The target is a nucleotidyltransferase domain-containing protein from Flavobacterium sp.

Target sequence: MYTIKKLHTHIQNFLSELEVNNFVISRVVLFGSYAKGGVHENSDIDLAIWLKNYTDQQQDFLSKISAKFYPINAKFYDANETEEEDPFVGIIEQTGKELPIENIKKTTLWT

Starting nanobody, numbered sequentially along the chain: QVKLEESGGGLVQAGGSLRLSCAASGSVSSINYMGWFRQAPGKEREFVADISISSGRTYYADSVKGRFTIYRDNYKNTVYLQMNSLKPEDTAVYYCNAMVSSTYETYWGQGTQVTVSS

Computed backbone of the complex, before any changes:
Amino acid sequence: MYTIKKLHTHIQNFLSELEVNNFVISRVVLFGSYAKGGVHENSDIDLAIWLKNYTDQQQDFLSKISAKFYPINAKFYDANETEEEDPFVGIIEQTGKELPIENIKKTTLWT
Amino acid sequence: QVKLEESGGGLVQAGGSLRLSCAASGSVSSINYMGWFRQAPGKEREFVADISISSGRTYYADSVKGRFTIYRDNYKNTVYLQMNSLKPEDTAVYYCNAMVSSTYETYWGQGTQVTVSS
């Protein structure tokens, strides 16, 4: 399992890799056990990520990028879509912790 | 289109070393990352290591850090995976992977078997 410092660094590296590959990140929410507690050795780092340039053609590429950053388990959403397709988005927003993405470029995450 | 050809797999004793090679051909100027995934029997394919073609920056899975080194040959569109201090847990089919950011395409080789005996 990840310490707070290691968790932030790992997430920051993942988000930076997305930006380097021309993904435009609108919003990131940390959810699951790292947001609400109950972390154990095999816990995933659950992220919901809204992309402004989302297309279905990107899904395989995004899956490969995400695999580089095990144990991150990322869900990607279209930032331009006004209606929710994934029924769990409400739970993610209710129980998750939004990450300040402005700090990615300055290598600083929230604390 | 990109084609990938792996070589260098085989049988080795625990503690030993192997070097894998992956040669890319076709539209190689478009490749942004080359690297390796592996798949053990009954397990999902997992990331091992990759290298950014433009910057040379490397990434490693935690399970291989300090034991494996990825590097490239600038002239031959080839990446190598030097695998040292091999463990039985490293036994898997190793797949070369290439990623093209401009089109969001990914490519796979056919795989090369690595078997580490005790």

All structures and outcomes here are computed predictions, and none has been confirmed by experiment.

The first step, S101W, replaces a CDR3 serine that hydrogen-bonds to target N21. It is expected to hurt badly compared with the parent, the best design so far. No reliable binding pose emerges, perhaps because tryptophan is too bulky for this polar spot.

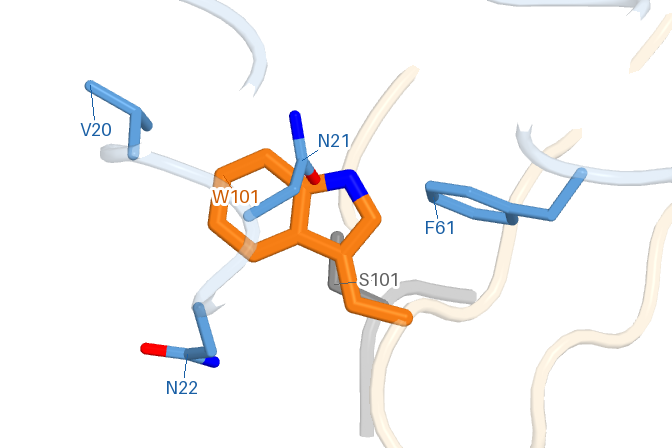
S101W overlaid on the parent's pose near target N21 and F61, with the old side chain gray, the new one orange and target residues blue. Only one of the repeated predictions is pictured each time, with dashes for its possible hydrogen bonds; the description keeps to bonds found in a majority of the models.

Y33F/S101M changes the same serine along with CDR1's Y33, which lies against target E17 and N21 and hydrogen-bonds to both. The variant is expected to be a much weaker binder, and its placement is uncertain. Both substitutions remove a bonding hydroxyl, so either could be responsible.

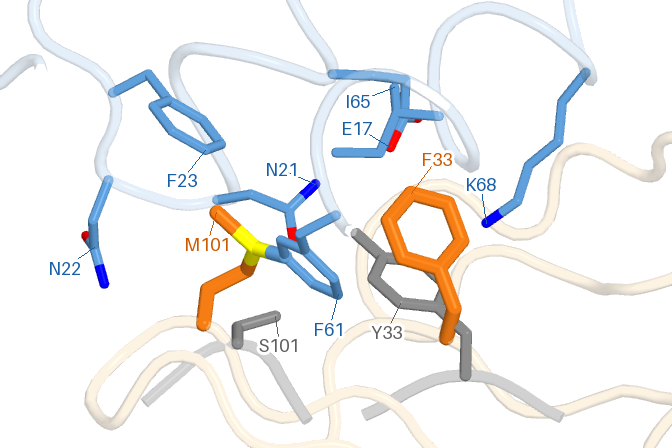
Y33F/S101M beside target E17, N21 and F61.

In Y59S/T106E, the CDR2 tyrosine being replaced rests on target K68 and F69, while the CDR3 threonine hydrogen-bonds to target D60 and touches F61 and K64. This is expected to hurt severely. The complex cannot be modelled with confidence; losing the ring and bringing an acid near target D60 are both plausible causes.

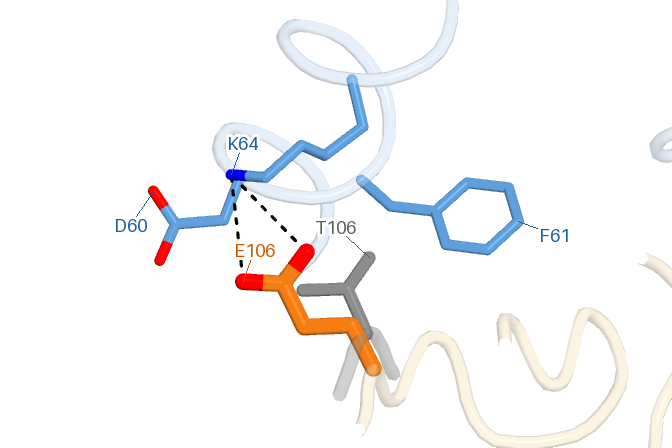
T106E beside target D60, F61 and K64.

Y59E/V100G pairs another replacement of that tyrosine with one at CDR3's V100, which only grazes target F61. A far weaker binder is expected. No dependable pose is found, possibly because glutamate cannot supply the ring's packing or because glycine loosens the loop.

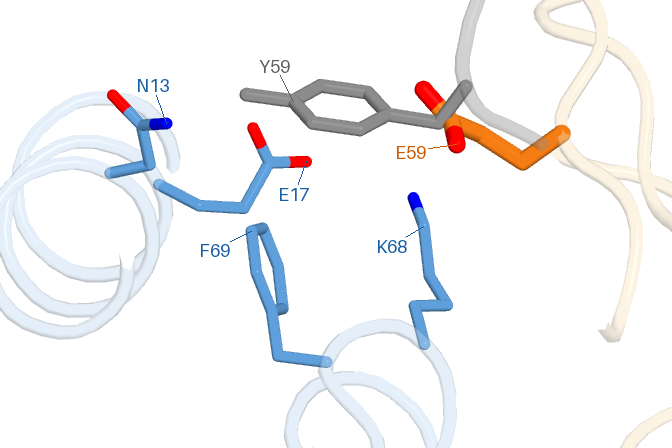
Y59E near target E17, K68 and F69.

Y33W/S101T enlarges the binder residues whose hydroxyls bond to target N21. The pair is expected to hurt greatly, leaving the binding mode unresolved. Threonine keeps a hydroxyl and tryptophan a ring, so the trouble may lie in their shapes.

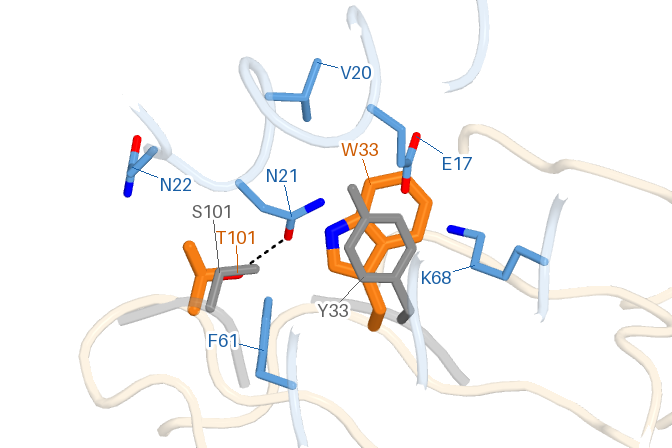
Y33W/S101T around target E17, V20 and N21.

R57I replaces a CDR2 arginine that forms a salt bridge with target E17. Predicted binding is about the same, and the parent is kept. I57 makes no lasting contact, and binder Y59 loses its packing on target F69. The salt bridge appears to contribute little.

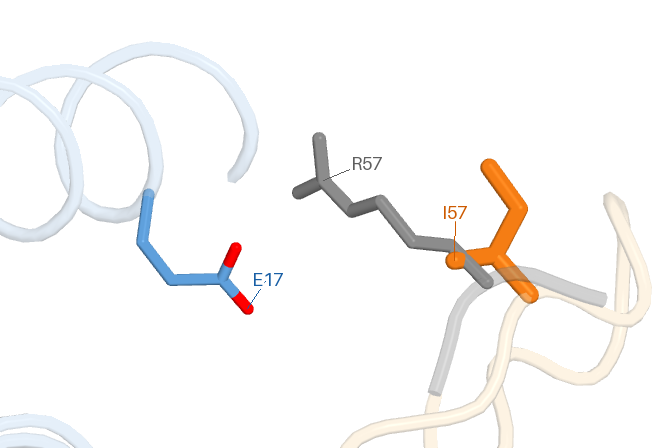
R57I with target E17.

Y33T/Y59N puts small polar residues in place of the tyrosines covering target E17 and N21 on one side and K68 and F69 on the other. The result is expected to be a much weaker binder. It has no convincing pose, probably because shorter side chains cannot reach across these surfaces.

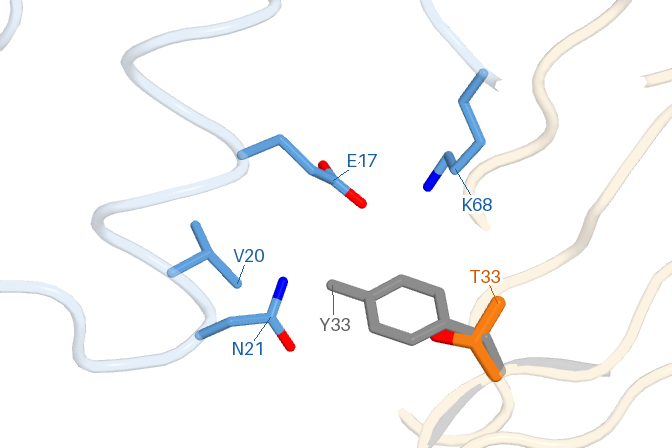
Y33T on the parent's pose, near target E17 and N21.

Y33R alone replaces the tyrosine bonded to target E17 and N21. It is expected to hurt heavily, and the nanobody can no longer be placed reliably. Arginine could in principle pair with target E17, but opposite charge seems a poor exchange for the ring and hydroxyl.

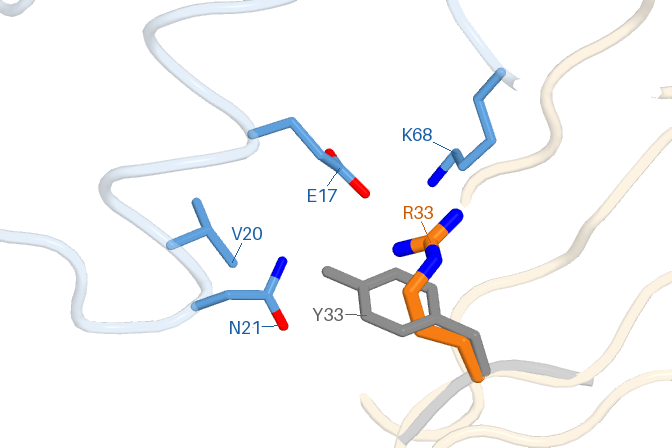
Y33R on the parent's pose, near target E17, N21 and K68.

Y33N/D50E changes that tyrosine together with CDR2's D50, which packs against target K68 and forms a salt bridge with it. A weaker binder is expected. E50 keeps those contacts but sits near the like charge of target E17, N33 merely brushes target N21, and binder Y59 loses its packing. Repulsion and lost contact may both contribute.

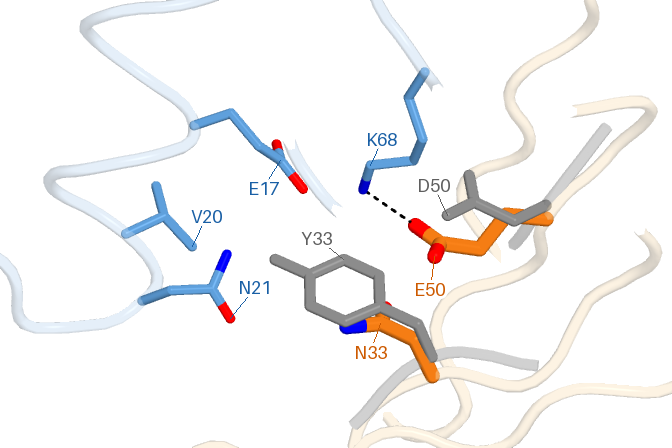
Y33N/D50E among target E17, N21 and K68.

Y59R/V100P replaces the ring lying on target K68 and F69 and the valine at the edge of target F61. This step is expected to hurt considerably. With no trustworthy pose, the cause is open: arginine may repel target K68, or proline may distort CDR3.

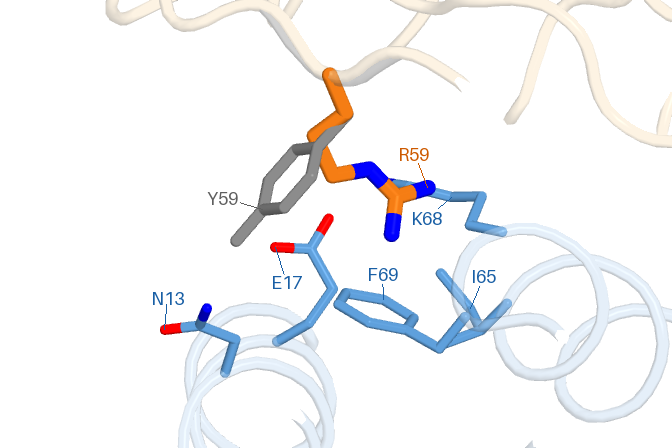
Y59R on the parent's pose, near target K68 and F69.

S101I puts a branched hydrocarbon where serine bonds to target N21. It is expected to hurt. I101 packs against target N21 and N22, but the serine's hydrogen bond is gone, as is the one from binder Y33 to target E17. Added packing apparently does not repay these polar losses.

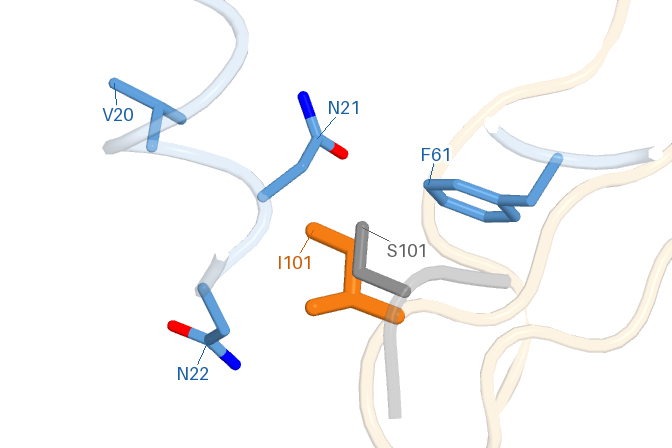
S101I beside target N21 and N22.

Y33K/Y104R alters the tyrosine at target E17 and N21 along with CDR3's Y104, which bonds to the backbone of target N21 and nestles against F23, Q58 and F61. The variant is expected to be a far weaker binder. Its pose is uncertain, and flexible cations are probably poor stand-ins for flat rings here.

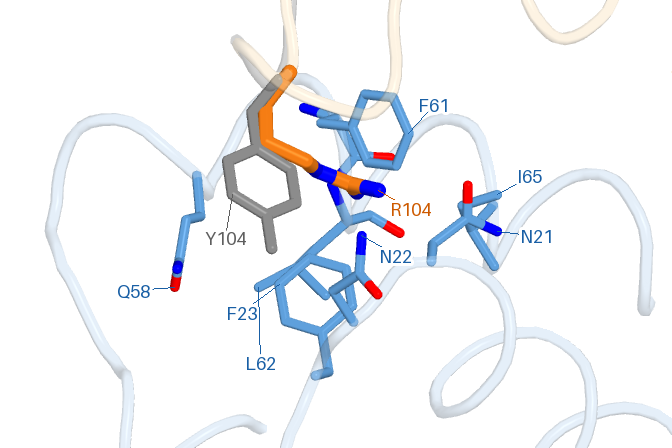
Y104R on the parent's pose, near target F23, Q58 and F61.

D50P/Y104S replaces the acid paired with target K68 and the ring against target F23, Q58 and F61. Together they are expected to hurt severely. No clear complex forms in the model, which could reflect the missing salt bridge, the missing ring or backbone strain from proline.

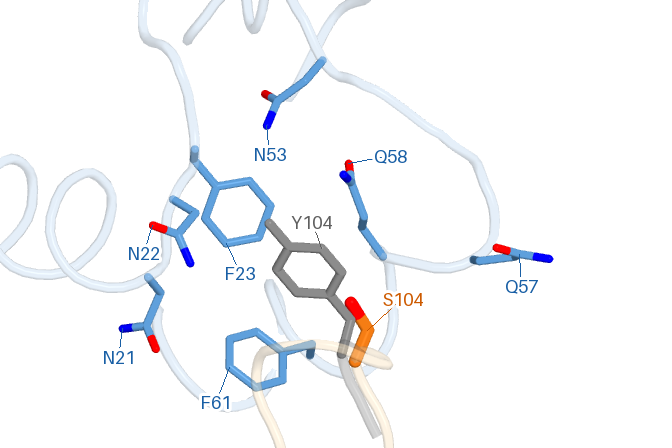
Y104S on the parent's pose, near target F23, Q58 and F61.

S52R/E105K changes a CDR2 serine with no stable target contact and a CDR3 glutamate that skims target F61. This is expected to help, and the variant becomes the parent. R52 forms a salt bridge with target E17 and touches V20, while binder Y33 gains packing on target I65 and K68. K105 stays peripheral, making R52 the likelier contributor, though the step does not separate them.

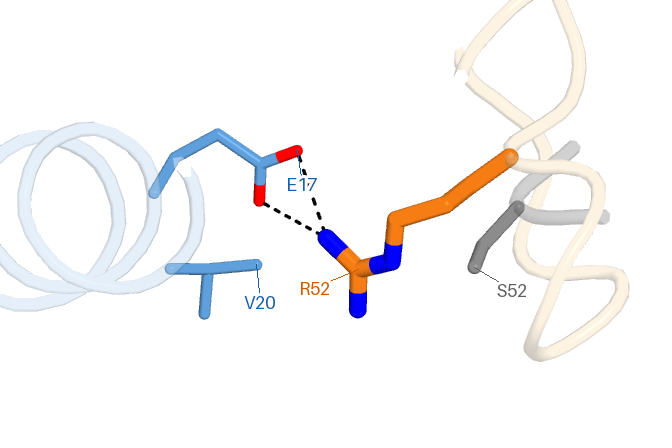
S52R with target E17 and V20.

N97D replaces a CDR3 asparagine that has no consistent contact with the target. A stronger binder is expected, and the substitution is carried forward. D97 lies against target K64 and forms a salt bridge with it. Binder F37, S101 and T106 gain packing on target A67, F61 and D60 respectively, although T106 loses its hydrogen bond. The likely benefit is a charge partner for a lysine already surrounded by binder side chains, with almost no change in size.

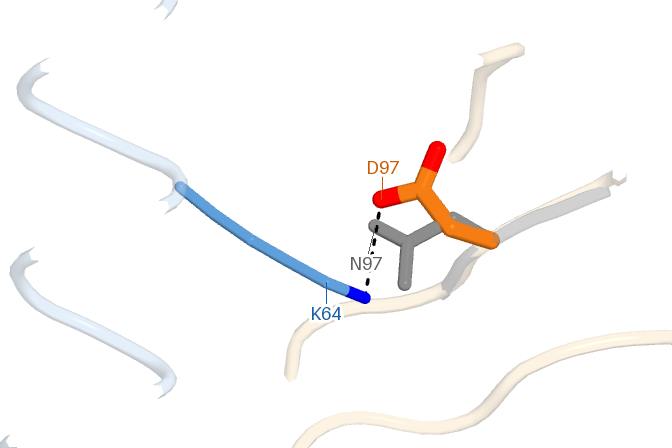
N97D with target K64.

N32S/R57I changes a CDR1 asparagine without steady contacts and the arginine that now only brushes target E17. The pair is expected to help and joins the parent. Neither new residue engages the target. Binder Y59 regains target F69, while Y33 loses target I65 and K68, and F47 loses target A67. These shifts do not clearly explain the gain; R57I alone was neutral, but in a different parent.

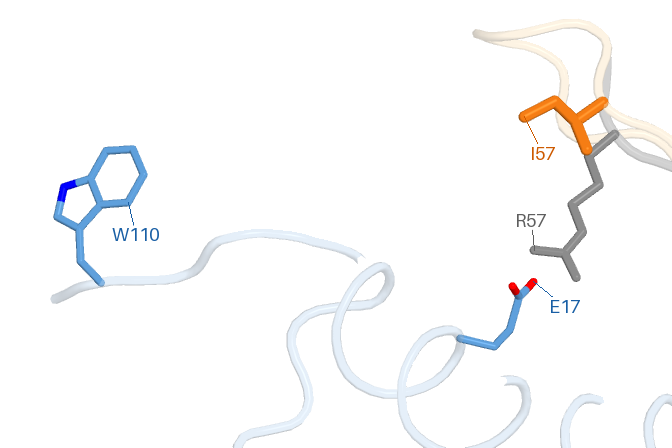
R57I with target E17 and W110.

Y33R/D97W replaces the tyrosine bonded to target E17 and N21 and the aspartate paired with target K64. It is expected to be a much weaker binder, with no credible pose. Y33R was already very damaging alone, and losing the salt bridge may add to the cost.

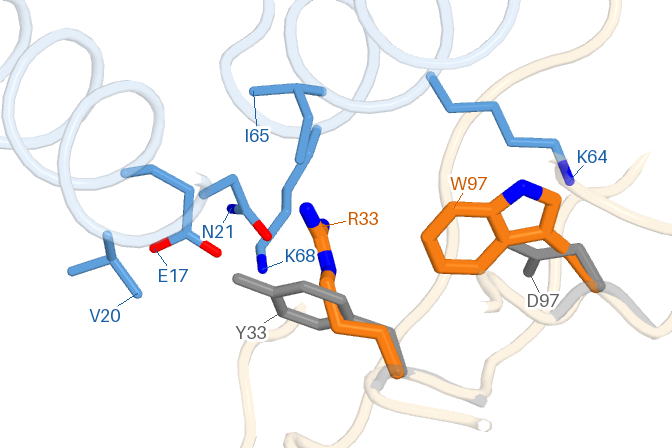
Y33R/D97W on the parent's pose, near target E17, N21 and K64.

S55D/K105E changes a CDR2 serine lacking stable contacts and reverts the lysine at the fringe of target F61. No real change is expected, so the parent stays. D55 makes no steady contact and E105 remains marginal. Binder Y59 trades target F69 for packing and a hydrogen bond with E17, F47 regains target A67, and Y104 loses a bond to the backbone of target N22. Charge at binder position 105 seems to matter little.

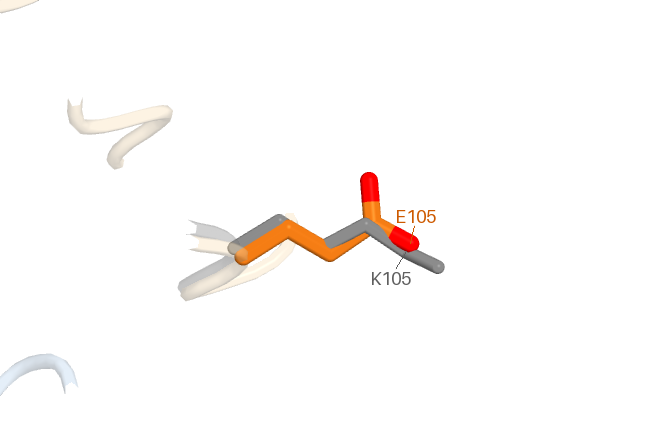
K105E, with no target residue close enough to be drawn.

S102E/Y104F alters a CDR3 serine with no regular contact and the tyrosine that bonds to the backbone of target N21 and N22 while resting on F23, Q58 and F61. This is expected to hurt. F104 keeps the packing but not the hydrogen bonds, and E102 finds no partner. The missing hydroxyl is the likelier cause, although the added charge cannot be excluded.

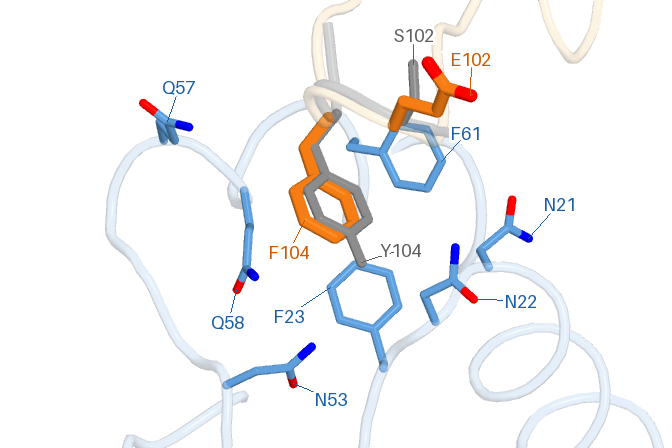
S102E/Y104F near target N21, N22, F23 and F61.

The best design carries N32S/S52R/R57I/N97D/E105K. It is expected to be a much stronger binder than the starting nanobody, and its interface is modelled with confidence.

Final sequence: QVKLEESGGGLVQAGGSLRLSCAASGSVSSISYMGWFRQAPGKEREFVADIRISSGITYYADSVKGRFTIYRDNYKNTVYLQMNSLKPEDTAVYYCDAMVSSTYKTYWGQGTQVTVSS

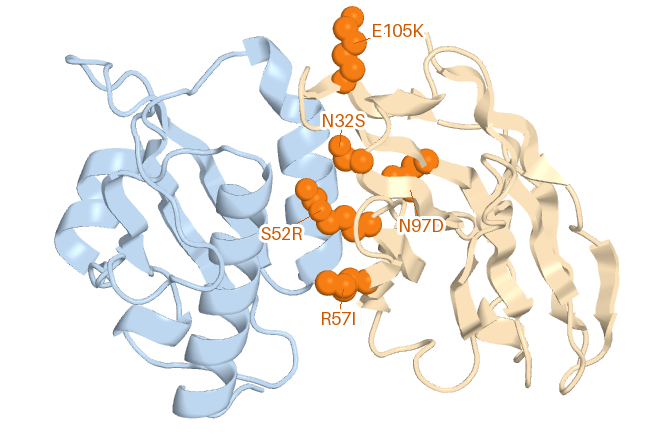
The final complex, with the target pale blue, the binder pale orange and side chains that differ from the start as orange spheres.

Against this target, the predictions favor short acids at binder positions 50 and 97, paired with the helical lysines K68 and K64 of the target. Aromatic and hydrophobic side chains surround those pairs: binder F47 and Y59 at target K68, and binder F37, M99 and W108 at target K64, with T106 alongside. They also favor hydroxyls around target N21, supplied by a small serine at binder position 101 and tyrosines at 33 and 104, the last also covering target F23 and F61. Arginine at binder position 52 may be useful, though its salt bridge to target E17 is not among the final model's contacts. Positions 55, 57 and 105 appear tolerant.

The predictions disfavor bulky hydrophobic residues at binder position 101 and arginine at 33. Every other variant that replaces binder Y33, D50, Y59 or Y104 also fares worse, although that evidence comes from paired substitutions.